Designing a minibinder against cytochrome b562

The binder covers a largely helical surface of cytochrome b562 from Pasteurellaceae. One side runs from target Leu27 to Arg43, the other includes Tyr82, Leu86, Arg119 and Tyr122, and Pro69, Lys71 and Trp72 lie at one end. The 65-residue binder meets this surface mainly with its third helix. All structures and binding outcomes here are computed, and none has been measured.

Target sequence: MKKLFTFIAVAITAISTFASSKESINLRDEMIIMAQRLNLANRADSVEEFQNSVAKFIDAAEKSKATVPPKWNGDTSQFSGYQQGLQKVIDIATEASELAKQNKLNEAKEKLIELPELRKMYHKLYK

Starting binder: SEDETEEEKERKQEELDRYREIVLELLDRGEYDEVERIIDEARERIGEEWVMELENLFLLYSLAQ

The two are predicted to dock like this:
């Protein structure tokens, strides 16, 4: 009984502490999640699978949009442009989700193909 | 989408996993010209459909520059 109580208490405390810490945004991890969820959406075999992947992508994107990149070391001069870029990505995913809600899965996937083209636009403008 | 065998999908997934780790290291260091080269190499080896994840990862990192 004593060992069982100790084990349960430690496990619960550790899990709660980790959950609290993990609510802090790690931008690198969120961007990995975003890219993986877009891949899963593009490969989805059903509207349900597509919608689940896009919902998790948008959740990660909203968290990322609210996070000043740590790499900037507190310089927020580019934050508005960063947020606008992420909002455009979210808008494209939202449009794809709306198409999927109408059972237009192929059109929804075609909408997501716009994202790689967006990178080429940003790269060209930045250089 | 492509009618790939399950064995072929497994091989390409393993290669994608390796390329993702390389791309993440390069992105963390800001080596963006090298990221482009690695994605081009991956495209030749596993195809456009499979590298789309890497291109999207690069997009997302580029926004945070």
């Amino acid at each position: 009984m004593k060992k069982l109580f100790t084990f349960i208490a430690v496990a619960i405390t550790a899990i709660s502490t980790f959950a609290s810490s993990k609510e802090s945004i790690n931008l690198r991890d969120e961007m990995i999640i975003m890219a993986q969820r877009l891949n899963l959406a593009n490969r989805a075999d059903s509207v349900e699978e597509f919608q689940n992947s896009v919902a998790k992508f948008i959740d990660a994107a909203e968290k990322s949009k609210a996070t000043v990149p740590p790499k900037w070391n507190g310089d927020t001069s580019q934050f508005s442009g960063y947020q606008q870029g992420l909002q455009k990505v979210i808008d494209i995913a939202t449009e794809a989700s709306e198409l999927a809600k109408q059972n237009k899965l192929n059109e929804a996937k075609e909408k997501l193909i716009e994202l790689p083209e967006l990178r080429k636009m940003y790269h060209k403008l930045y250089k | 989408s492509e009618d790939e065998t399950e064995e072929e999908k497994e091989r390409k997934q393993e290669e994608l996993d390796r390329y993702r780790e390389i791309v993440l290291e390069l992105l963390d260091r800001g080596e963006y010209d090298e990221v482009e080269r690695i994605i081009d190499e991956a495209r030749e080896r596993i195809g456009e459909e499979w590298v789309m994840e890497l291109e999207n990862l690069f997009l997302l990192y580029s926004l945070a520059q």

Edits always refer to the binder. Each design is made from, and compared with, the best design so far, initially the starting binder.

What are L57V and F58Y likely to do to binding?

Prediction: Greatly diminish it. In the third helix, binder Leu57 touches target Ile32 and Ala35, whereas the shorter valine reaches only Ala35. Binder residue 58 stays against target Arg119 with either ring. The lost nonpolar contact may matter, though the edits are not separated.

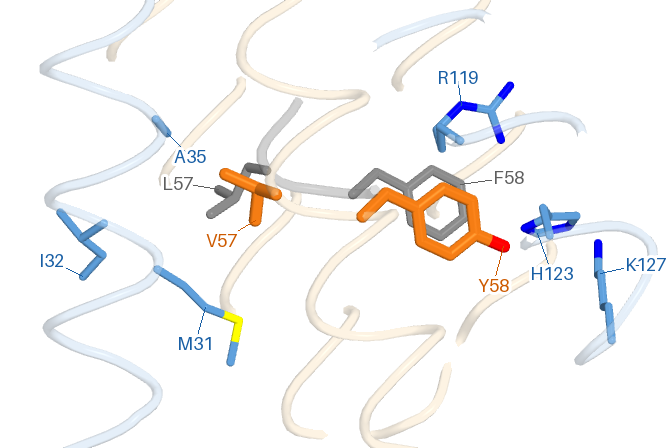
L57V and F58Y near target Ile32, Ala35 and Arg119, with old side chains gray, new ones orange and target residues blue. Only one of the repeated predictions is pictured each time, with dashes for its possible hydrogen bonds; the description keeps to bonds found in a majority of the models.

Should Y32E and L63R go into the affinity-maturation round?

Prediction: No; they seem to undermine binding severely. Binder Tyr32, in the second helix, only grazes target Lys71, while binder Leu63 rests on target Gly85 and Leu86. The variant cannot be placed reliably on the target. Putting a charge against that nonpolar patch is a plausible cause.

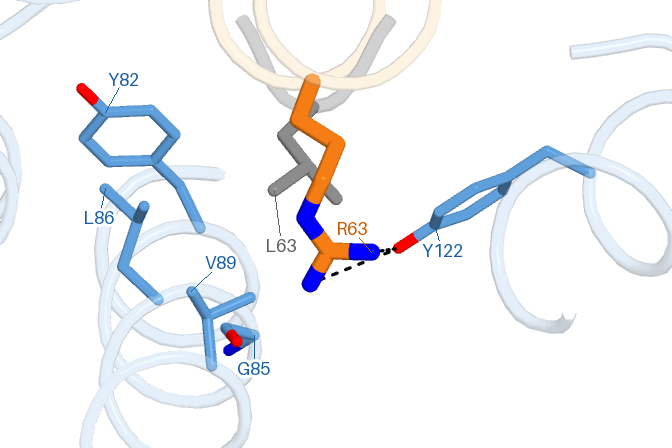
L63R with target Tyr82, Gly85, Leu86 and Tyr122.

What is the expected affinity change for the R20N, A64Y variant?

Prediction: A large decrease. Binder residue 20, in the first helix, loses a marginal contact with target Gln36. At the end of the third helix, Tyr64 keeps alanine's contacts with target Tyr82 and Trp72 but trades Pro69 for Met31. The ring may be too bulky here.

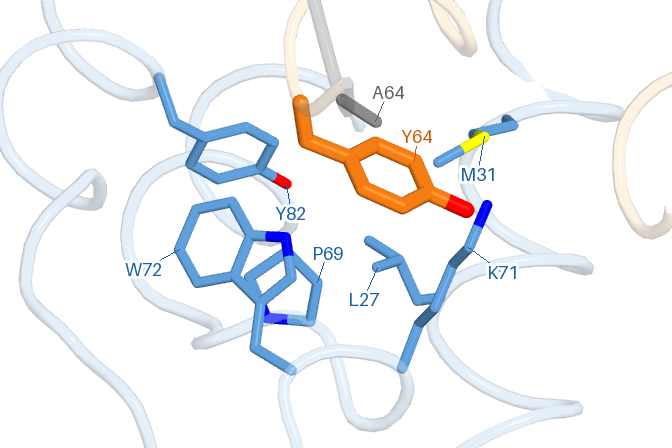
A64Y with target Met31, Pro69, Trp72 and Tyr82.

Would A64F and Q65N tighten or loosen the grip on the target?

Prediction: Loosen it considerably. Binder Phe64 reaches target Met31, Met34, Ser64 and Leu86, but leaves Pro69. The shorter terminal Asn65 loses glutamine's hydrogen bond to target Lys71, both positions lose backbone hydrogen bonds to target Trp72, and the binder shifts. New contacts apparently do not repay that disruption.

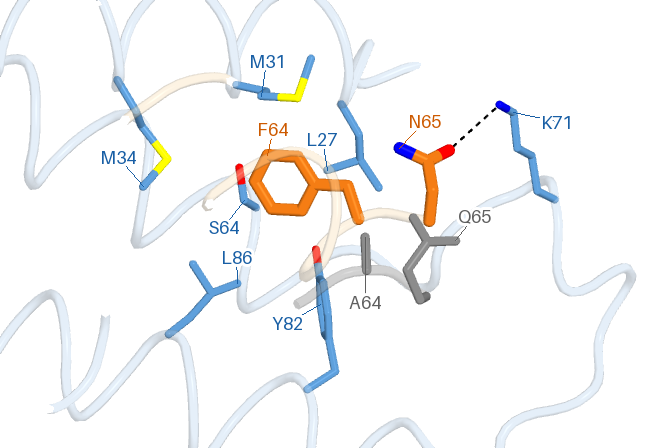
A64F and Q65N with target Met31, Met34, Lys71 and Tyr82.

Do L60F and L63M make the binder stick better to the target?

Prediction: Yes, binding improves. Binder Phe60 keeps leucine's contacts with target Met31, Met34 and Ala35 and extends to target Leu38, Phe57 and Val89, suggesting that it fills a hydrophobic pocket more completely. Flexible Met63 retains target Leu86 and exchanges Gly85 for Tyr82 and Tyr122. Both edits are carried forward.

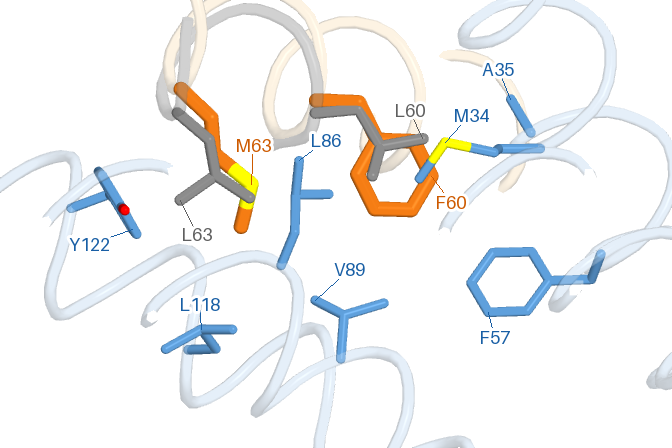
L60F and L63M with target Met34, Phe57, Leu86, Val89 and Tyr122.

Relative to the best design so far, is the D28E, F60L variant a tighter or a looser binder?

Prediction: Much looser. Binder Glu28 preserves the salt bridge to target Arg28 and adds a backbone hydrogen bond with target Lys71. Binder Leu60, however, retreats to target Met34 and Ala35, probably leaving the pocket underfilled.

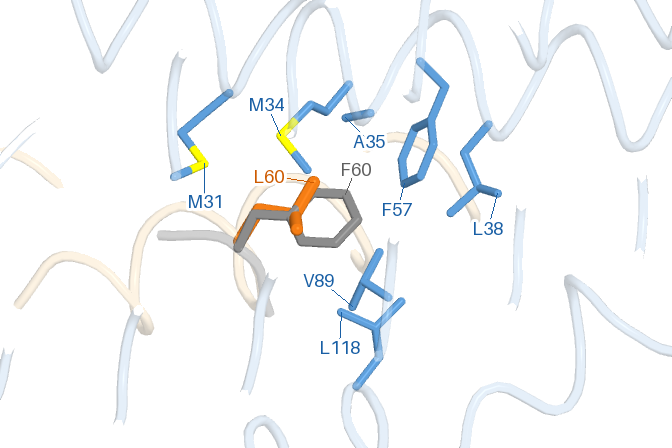
F60L with target Met31, Met34, Leu38, Phe57 and Val89.

What are R29Q and F58Y likely to do to binding?

Prediction: Likely nothing. Binder residue 29 has no lasting target contact in either form. Binder Phe58 now lies against target His123, and tyrosine gives that up, so this contact seems dispensable. That also points toward L57V as the earlier liability. Neither edit is kept.

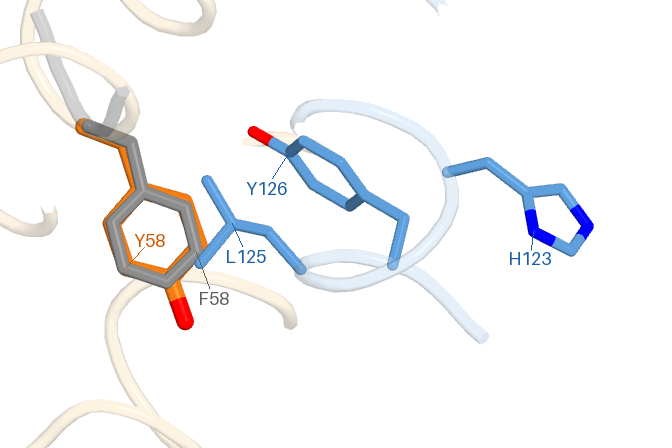
F58Y with target His123, Leu125 and Tyr126.

Should Y32F and F60L go into the affinity-maturation round?

Prediction: No; they seem to undermine binding. Binder Phe32 meets target Tyr126, where tyrosine only brushed Lys71. But binder Leu60 again falls short of target Leu38, Phe57 and Val89. The same loss alongside a different partner edit strengthens the case for the ring at 60.

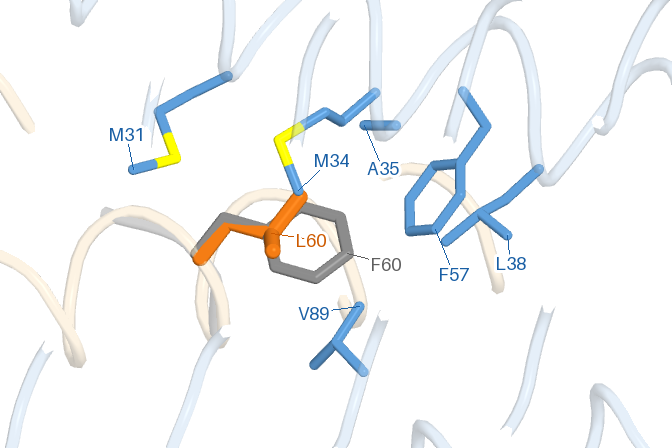
F60L with target Ala35, Leu38, Phe57 and Val89.

What is the expected affinity change for the L57F, Y61F variant?

Prediction: A decrease. The new ring at binder position 57 keeps target Ile32 but swaps Ala35 for Met31, and may fit less neatly than leucine. Binder residue 61 makes only glancing contact, with target Arg28 and Met31 before and Met31 afterward.

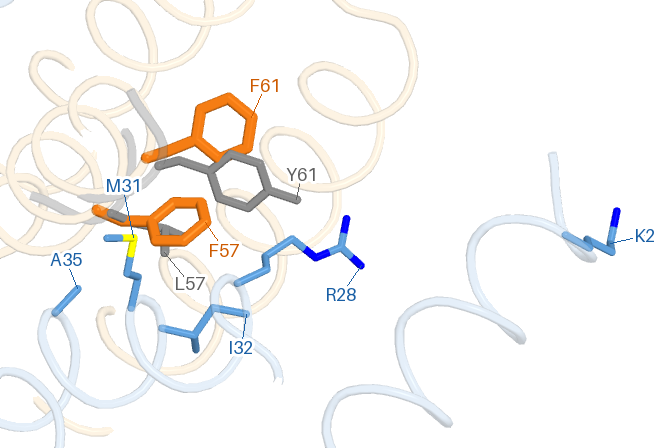
L57F and Y61F with target Arg28, Met31, Ile32 and Ala35.

Would E53Y and Q65Y tighten or loosen the grip on the target?

Prediction: Loosen it. Binder Tyr53 covers target Ala35, Gln36 and Asn39 as glutamate did, but lacks the hydrogen bond to Asn39. Binder Tyr65 leans on target Arg28 and Lys71, giving up hydrogen bonds to Lys71 and Trp72. Either exchange of polar pairing for bulk could be responsible.

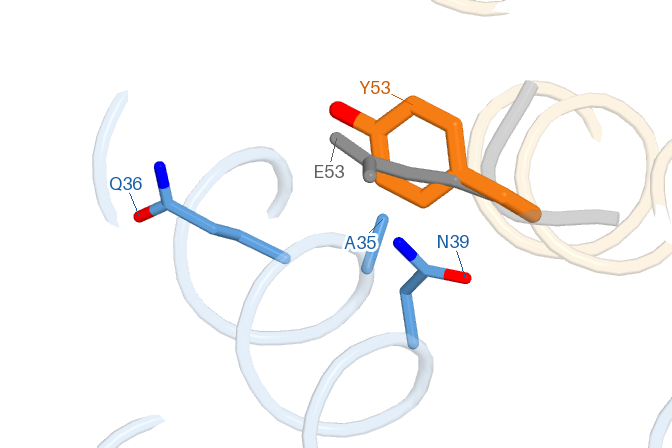
E53Y with target Ala35, Gln36 and Asn39.

Do L57V and A64V make the binder stick better to the target?

Prediction: No, binding becomes far worse. Binder Val57 again misses target Ile32. Binder Val64 keeps target Met31 and gains Leu27 and Tyr82 but, like the rings tried there, loses Pro69. Valine's branching near the backbone also suits helices poorly, which could contribute at both positions.

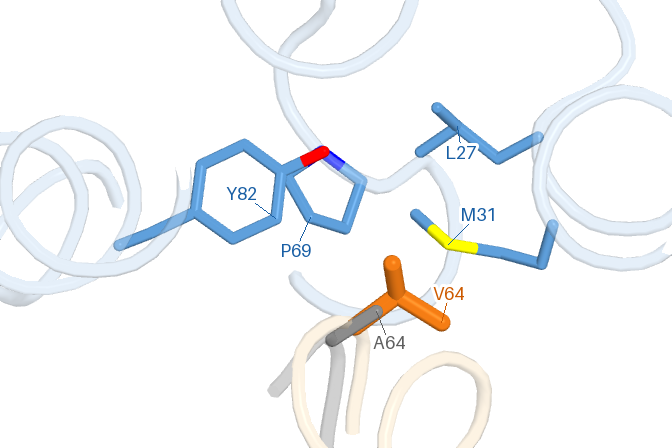
A64V with target Leu27, Met31, Pro69 and Tyr82.

Is the E49V, Y61F variant a tighter or a looser binder?

Prediction: Tighter. Binder Val49 skims target Asn39 and Asn42, hardly more contact than glutamate made. Without tyrosine's hydroxyl, binder Phe61 settles more firmly against target Arg28 and Met31. That may explain the gain, and it makes L57F the likelier problem in the earlier pairing with Y61F. Both E49V and Y61F are carried forward.

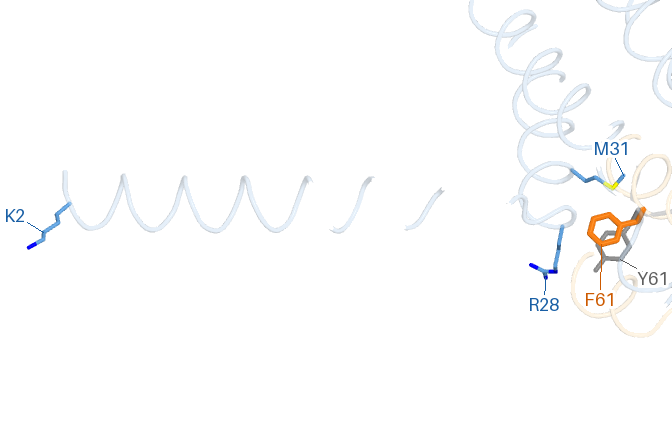
Y61F with target Lys2, Arg28 and Met31.

What are N56D and F60T likely to do to binding?

Prediction: Diminish it sharply. Binder Asp56 keeps target Leu38 and adds contact with Ala35 and a salt bridge to Arg119. Small, polar Thr60 hydrogen-bonds to the backbone of target Met31 but abandons target Ala35, Leu38, Phe57 and Val89. The new polar bonds apparently cannot replace a filled pocket.

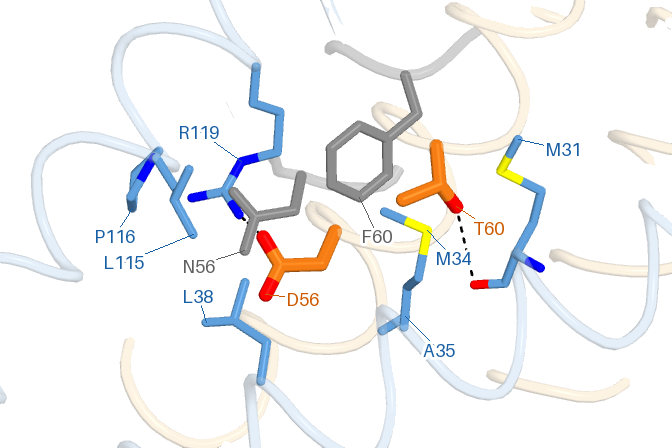
F60T and N56D with target Met31, Met34, Leu38 and Arg119.

Should S62V and M63L go into the affinity-maturation round?

Prediction: Optional; binding seems unaffected. Binder Val62 loses serine's contact and backbone hydrogen bond with target Tyr126. Binder Leu63 touches target Gly85, Leu86 and Tyr122, just as methionine now does. Either side chain appears adequate, hinting that L60F drove the earlier gain. Neither edit is kept.

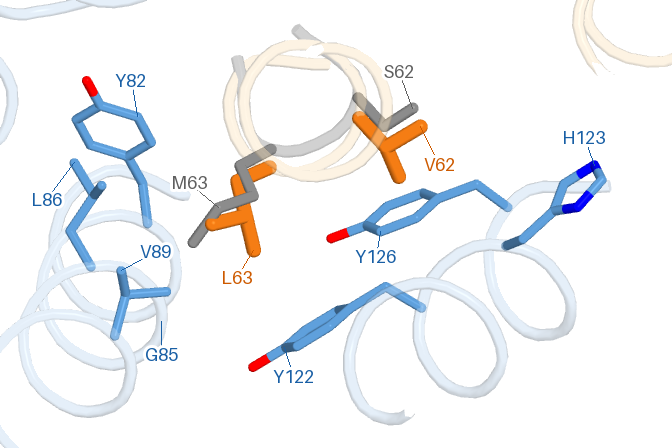
M63L and S62V with target Gly85, Leu86, Tyr122 and Tyr126.

What is the expected affinity change for the E4D, W50F variant?

Prediction: An increase. Binder residue 4, in the opening loop, makes no consistent target contact, and Phe50 lies against target Arg43 as tryptophan did. Binder Arg20 gains contact with target Gln36, and a backbone hydrogen bond from Val49 to target Asn39 appears as Glu53's bond to it disappears. These changes do not clearly explain the result. Both edits are carried forward.

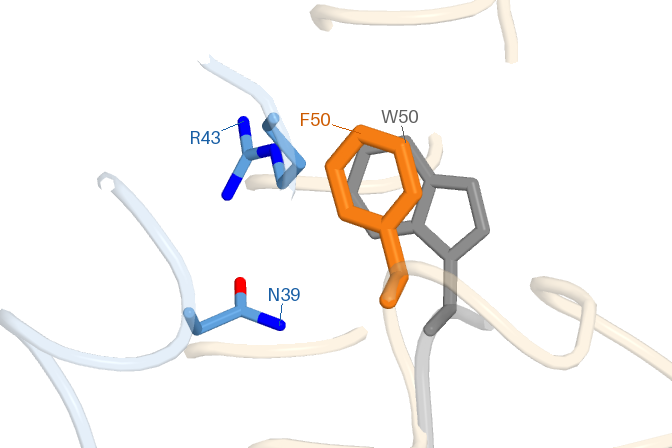
W50F with target Asn39 and Arg43.

Would L59N and Q65M tighten or loosen the grip on the target?

Prediction: Neither, likely. Binder Asn59 gives up leucine's contacts with target Leu118 and Arg119 but stays beside Tyr122 and hydrogen-bonds to its backbone, perhaps an even trade. Binder Met65 retains the backbone hydrogen bond to target Trp72. Neither edit is kept.

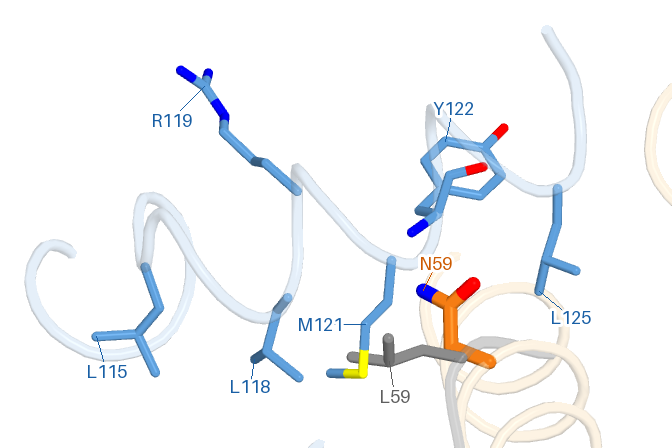
L59N with target Leu118, Arg119 and Tyr122.

The best design overall carries E4D, E49V, W50F, L60F, Y61F and L63M. It is predicted to bind far better than the starting binder, with a confidently modelled interface.

Final binder: SEDDTEEEKERKQEELDRYREIVLELLDRGEYDEVERIIDEARERIGEVFVMELENLFLFFSMAQ

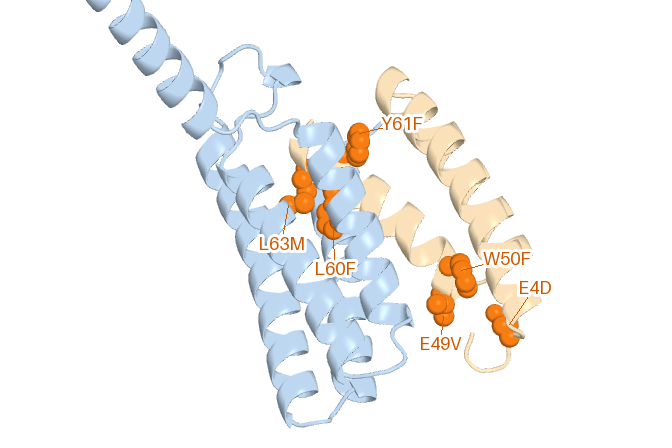
The final complex, with the target pale blue, the binder pale orange and side chains that differ from the start as orange spheres.

Since every edit came paired, lessons about single positions are inferences. Most clearly, the predictions favor phenylalanine at binder position 60, filling the pocket of target Met31, Met34, Ala35, Leu38, Phe57 and Val89. Around it, they favor binder Leu57 spanning target Ile32 and Ala35, Phe61 against target Arg28 and Met31, methionine or leucine at 63 beside target Leu86 and Tyr122, and a small Ala64 next to target Pro69.

At the edges, the favored design has binder Asp28 paired with target Arg28, Val49 and Phe50 against target Arg43, Glu53 beside target Asn39, and a terminal backbone hydrogen bond to target Trp72. Binder positions 58, 59 and 62 appear more tolerant. The predictions argue against shrinking residue 60, putting valine or phenylalanine at 57, placing arginine at 63 or enlarging 64, even when a design gains contacts elsewhere.